# Shaping a nanobody against a DUF2508 protein

The target is a DUF2508 domain-containing protein from an unclassified Candidatus Epulonipiscium. The site is a helical surface bearing nonpolar, polar and charged side chains.

Target sequence: MFLDIFKRRKEKKQSIEAQILSEEVSKVQEKLAATLCQFEDTTDHELLDYYTYYYKANEIRHTYLMRKLKEVYYK

Starting nanobody: QLQLVESGGGLVQAGGSMRLSCAASRNIDNTFMGWHRQAPGKQRELVAKIFYSVITYADSVKGRFTISRDNTKNTVYLQMNSLKVEDTAVYYCAALVTENFGMYWGQGTQVTVSS

The site comprises target residues Q29, E30, L32, A33, L36, C37, F39, E40, T52, Y55, E59 and H62. Numbering is sequential along each chain and follows no antibody scheme. All structures and outcomes here are computed, not measured. Each trial modifies the best design so far, called the incumbent.

## Trial 1

Q: Binder F51, in CDR2, rests against target L32, A33 and L36. What does F51D do?

A: The variant scores far below the incumbent and cannot be placed reliably on the target. Burying a charge against this nonpolar patch is probably costly.

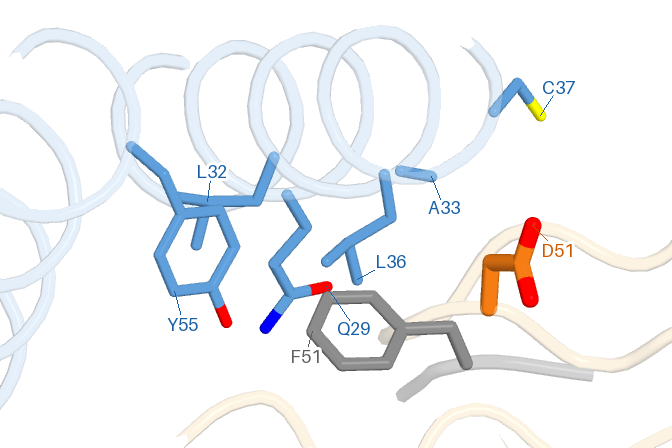
F51D laid onto the earlier pose, with the old side chain gray, the new one orange, and target residues including L32, A33 and L36 blue. These views use one predicted model apiece and draw its polar contacts as dashes; the description keeps to bonds found in a majority of the models.

## Trial 2

Q: In CDR2, binder Y52 touches target Q29 and H62, S53 hydrogen-bonds to Q29, and V54 meets Q29, E30 and A33. How does Y52F+S53V+V54N fare?

A: Predicted binding is much weaker, and no dependable pose emerges. Removing two hydroxyls while making position 54 polar may disrupt the loop's fit, but the effects cannot be separated.

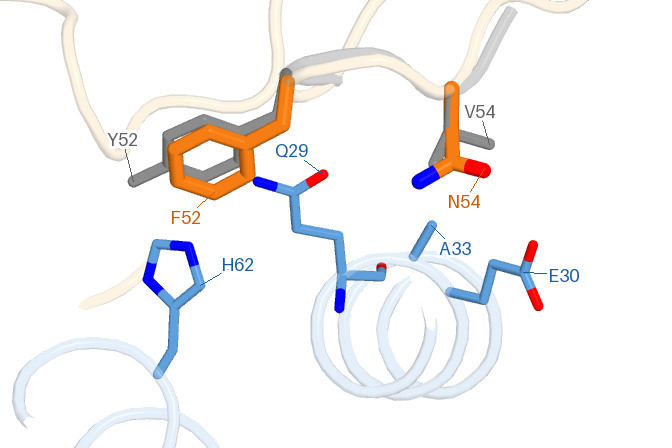
V54N and Y52F beside target Q29, E30, A33 and H62.

## Trial 3

Q: Binder F32, in CDR1, covers target A33, L36 and C37. Binder Y52 meets target Q29 and H62, while F101, in CDR3, contacts target L36, F39, T52 and Y55. What follows from F32Y+Y52F+F101L?

A: The modelled interface deteriorates sharply, leaving the pose uncertain. With all three loops altered, no single substitution can take the blame.

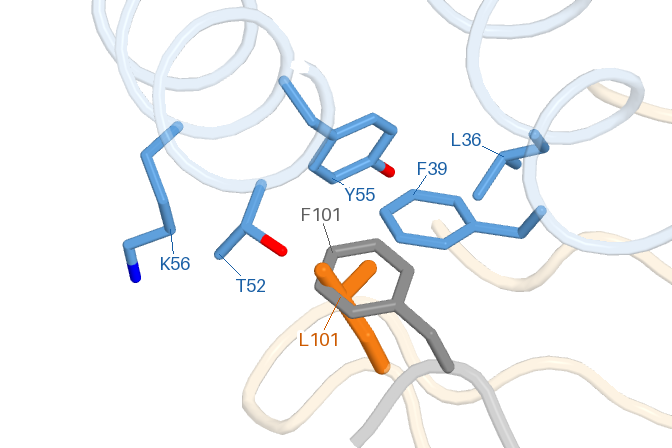
F101L with target L36, F39, T52, Y55 and K56.

## Trial 4

Q: Suppose only binder F101 changes, in its place among target L36, F39, T52 and Y55. What does F101Y bring?

A: It scores far below the incumbent. There is no reliable pose to inspect, but the added hydroxyl may be buried without a partner.

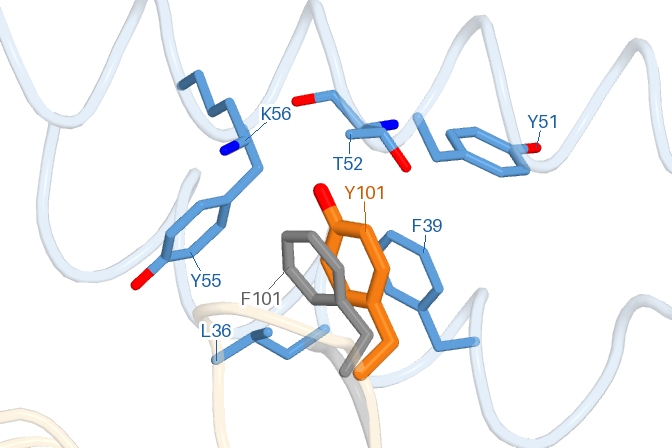
F101Y laid onto the earlier pose, near target L36, F39, T52 and Y55.

## Trial 5

Q: How about F101W, which offers the same target residues a larger ring system than the binder's phenylalanine?

A: Predicted binding is weaker, and the placement is again uncertain. Tryptophan and tyrosine both add bulk and a polar group, either of which may suit this spot poorly.

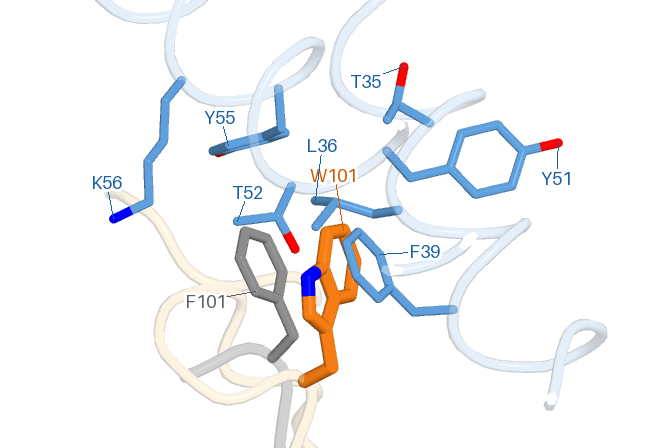
F101W laid onto the earlier pose, among target residues including L36, F39 and Y55.

## Trial 6

Q: Binder V54 lies against target Q29, E30 and A33. What happens with V54G?

A: The modelled interface deteriorates greatly, with no trustworthy pose. Glycine has no side chain to pack and may also loosen CDR2.

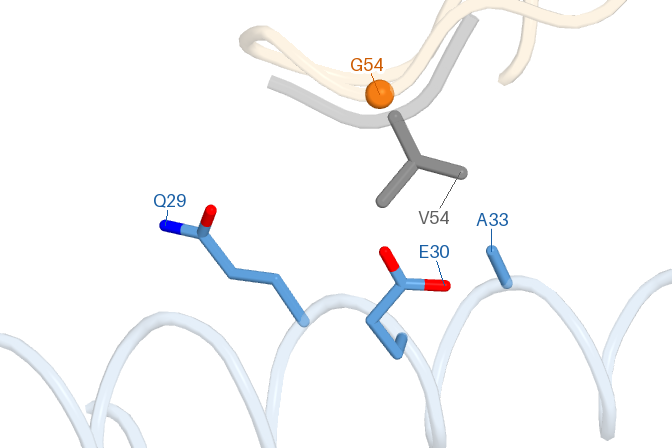
V54G laid onto the earlier pose, beside target Q29, E30 and A33.

## Trial 7

Q: Return to binder F51, against target L32, A33 and L36. What does F51L do?

A: The modelled interface improves, and F51L is carried forward. Leucine keeps L32 and A33 but gives up L36. Binder F32 now reaches target E40, while binder Y52 touches target L32 and hydrogen-bonds to E59. A smaller side chain that remains nonpolar, unlike aspartate, may let its neighbours settle closer.

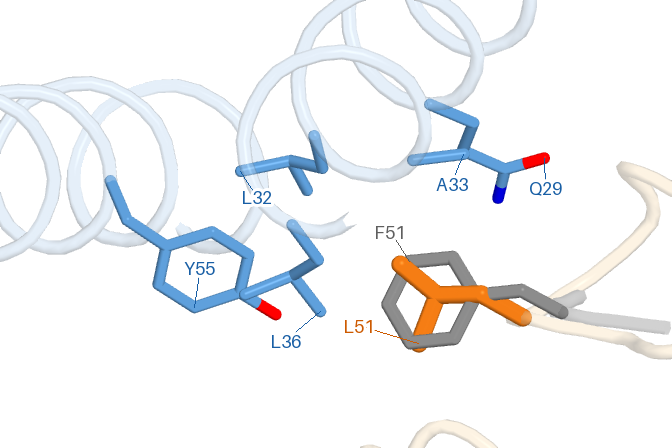
F51L with target Q29, L32, A33, L36 and Y55.

## Trial 8

Q: Binder M103, in CDR3, only grazes target E40. What comes of M103K?

A: Predicted binding is stronger, so M103K joins F51L in the incumbent. The lysine forms a salt bridge with E40, and this charge pairing likely explains the gain.

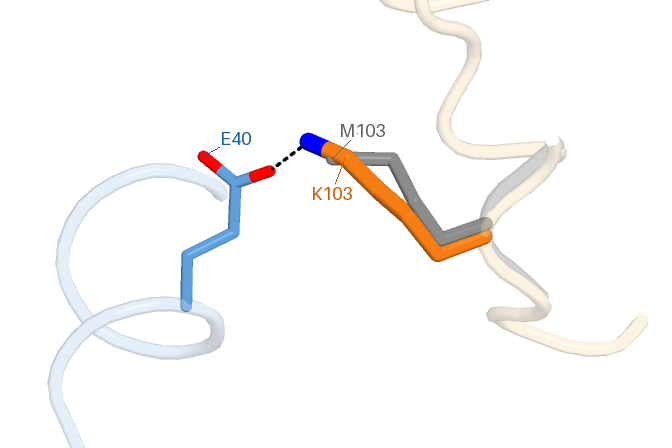
M103K beside target E40.

## Trial 9

Q: Binder V54 still contacts target Q29, E30 and A33. How does V54Y compare?

A: It scores below the incumbent. Tyrosine retains E30 and A33 but loses Q29, although binder S53 gains a backbone hydrogen bond to that residue. The ring probably fits less neatly than compact valine.

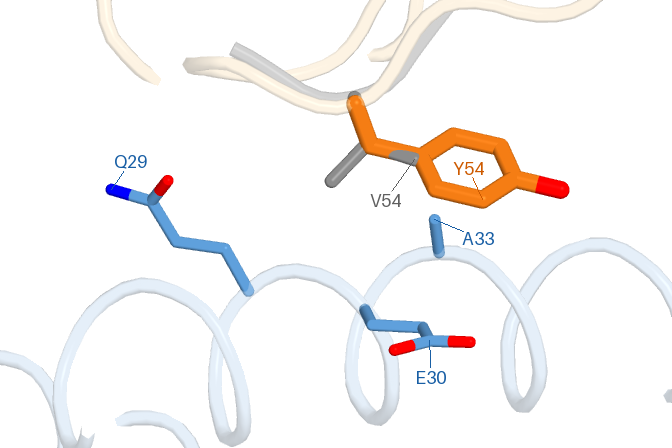
V54Y with target Q29, E30 and A33.

## Trial 10

Q: Binder L96, in CDR3, now sits against target L36, F39 and E40. What is the effect of L96V?

A: Predicted binding is far weaker. Valine loses L36 and F39 and merely brushes E40. One carbon shorter, it seems unable to reach the nonpolar surface.

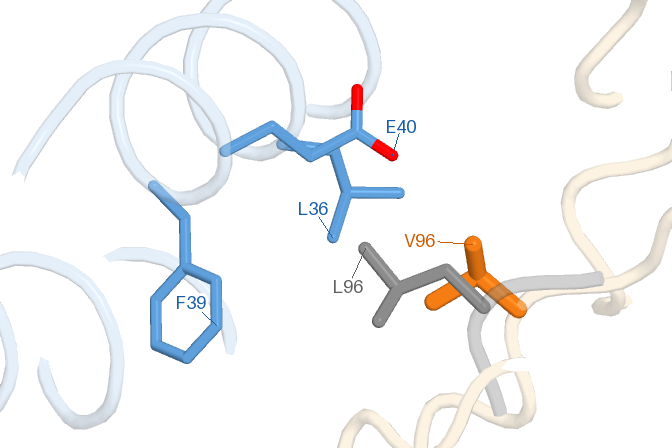
L96V with target L36, F39 and E40.

## Trial 11

Q: In the incumbent, binder F32 touches target L36, C37 and E40. What does F32Q change?

A: The variant scores about level, and the incumbent stays. Glutamine keeps only L36, while binder S53 gains a backbone hydrogen bond to target Q29. An aromatic ring appears dispensable here.

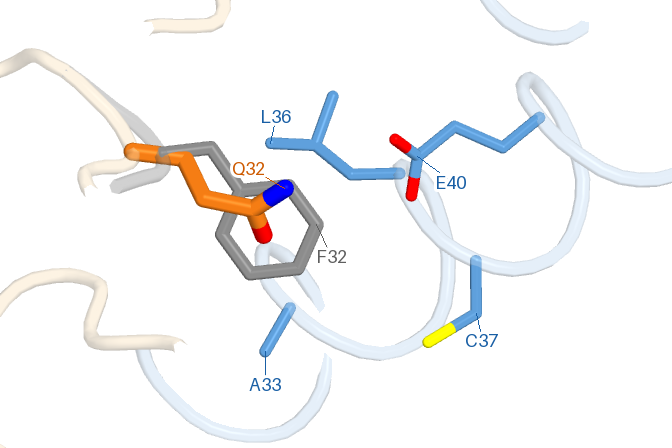
F32Q with target A33, L36, C37 and E40.

## Trial 12

Q: Binder Y52 lies against target Q29, L32 and H62. How does Y52F do on its own?

A: The modelled interface deteriorates. All three packing contacts persist, so they do not explain the drop. A plausible cause is the missing hydroxyl, needed for the hydrogen bond to target E59 seen in trial 7.

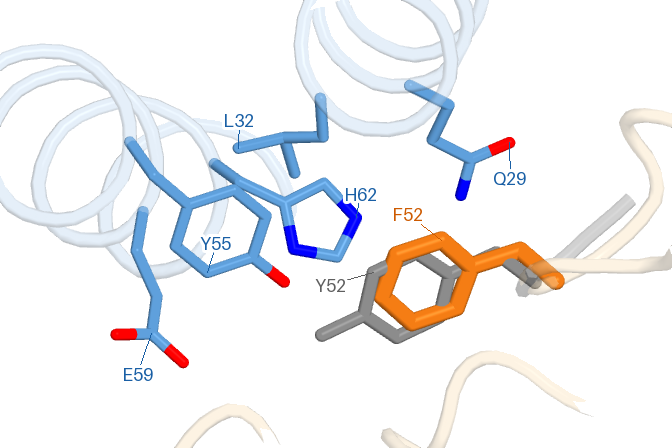
Y52F with target Q29, L32, Y55, E59 and H62.

## Trial 13

Q: Binder F32 contacts target L36, C37 and E40, and binder F101 contacts target L36, F39, T52, Y55 and K56. Its CDR3 neighbour G102 has no lasting partner. What does F32R+F101M+G102R do?

A: It scores above the incumbent, and all three substitutions are kept. R32 holds L36 and forms a salt bridge with E40, M101 touches only L36 and F39, and R102 makes no lasting contact. Target E40 loses a salt bridge to binder K49 and its contact with binder L96. Extra positive charge near E40 may help, and flexible methionine may fit where tyrosine and tryptophan seem not to, but no substitution's share is isolated.

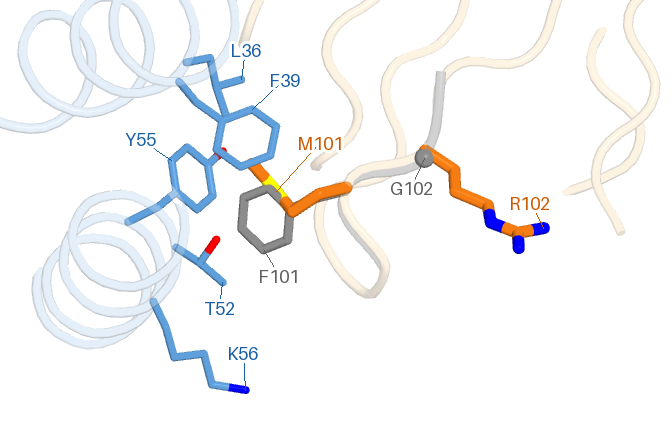
F101M and G102R with target L36, F39, T52, Y55 and K56.

## Trial 14

Q: Binder Y52 touches target Q29, L32 and H62 and hydrogen-bonds to E59. What about Y52R?

A: Predicted binding is much weaker. Arginine could in principle pair with E59, yet it holds no consistent contact with the target. Together with Y52F, this suggests that both ring and hydroxyl matter.

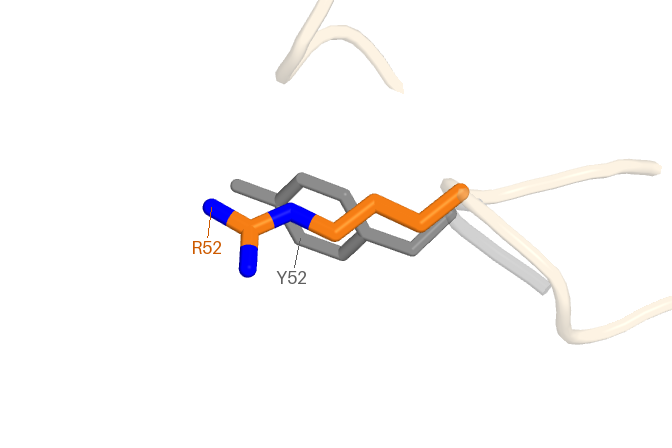
Y52R with the old binder laid onto the new pose and no target residue near enough to draw.

## Trial 15

Q: Binder V54 remains against target Q29, E30 and A33. What does V54N do alone?

A: The modelled interface deteriorates. Asparagine keeps only A33. Binder Y52 loses its hydrogen bond to target E59 and binder M101 leaves target L36, although binder K49 regains its salt bridge with target E40. With glycine and tyrosine also falling short, valine's compact nonpolar shape may help seat the binder.

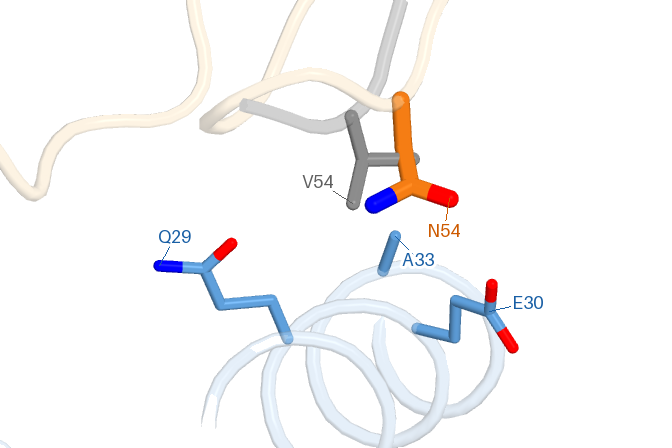
V54N with target Q29, E30 and A33.

## Trial 16

Q: Binder L96 now touches just target L36. Where does L96F land?

A: Predicted binding is essentially unchanged, so leucine stays. Phenylalanine reaches target L36, F39 and E40, but the added contacts bring no clear benefit. Given the valine result, sufficient reach seems to matter more than extra bulk.

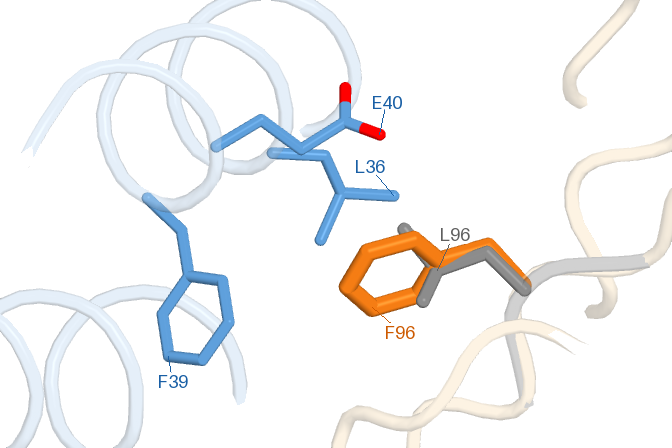
L96F with target L36, F39 and E40.

## Trial 17

Q: Binder E99, in CDR3, has no persistent contact with the target. What follows from E99D?

A: It scores about even with the incumbent and is not kept. Aspartate only skims target K56, probably too lightly to matter.

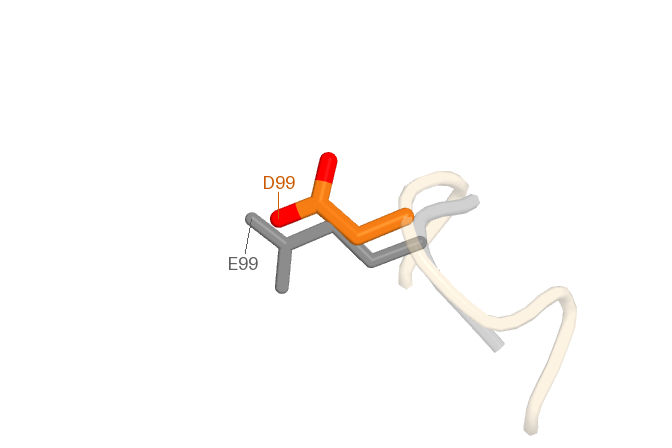
E99D, with no target residue close enough to be shown.

## The best design and what the target wants

The best of the series is the trial 13 design, F32R+F51L+F101M+G102R+M103K relative to the start. It scores far above the starting nanobody, and its interface is predicted with confidence.

Final nanobody: QLQLVESGGGLVQAGGSMRLSCAASRNIDNTRMGWHRQAPGKQRELVAKILYSVITYADSVKGRFTISRDNTKNTVYLQMNSLKVEDTAVYYCAALVTENMRKYWGQGTQVTVSS

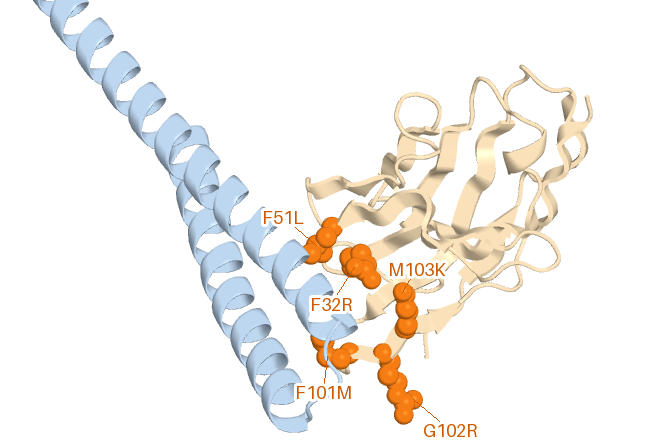
The final complex, with the target pale blue, the binder pale orange and side chains that differ from the start as orange spheres.

The predictions favor nonpolar cover for target L32, A33, L36 and F39. On the binder, that means leucine at 51, compact valine at 54, and the reach of leucine or phenylalanine at 96. Methionine serves at 101, though it is tested only in combination, and binder T98 rests on target L36 and Y55.

Around that core, they favor matched polar partners. Binder Y52 supplies a ring for target Q29, L32 and H62 and a hydroxyl for E59, while binder S53 makes a backbone hydrogen bond to Q29. Target E40 pairs with binder K103 and R32, with the evidence clearest for K103.

They argue against aspartate at binder position 51, phenylalanine or arginine at 52, glycine, asparagine or tyrosine at 54, shortening to valine at 96, and tyrosine or tryptophan at 101.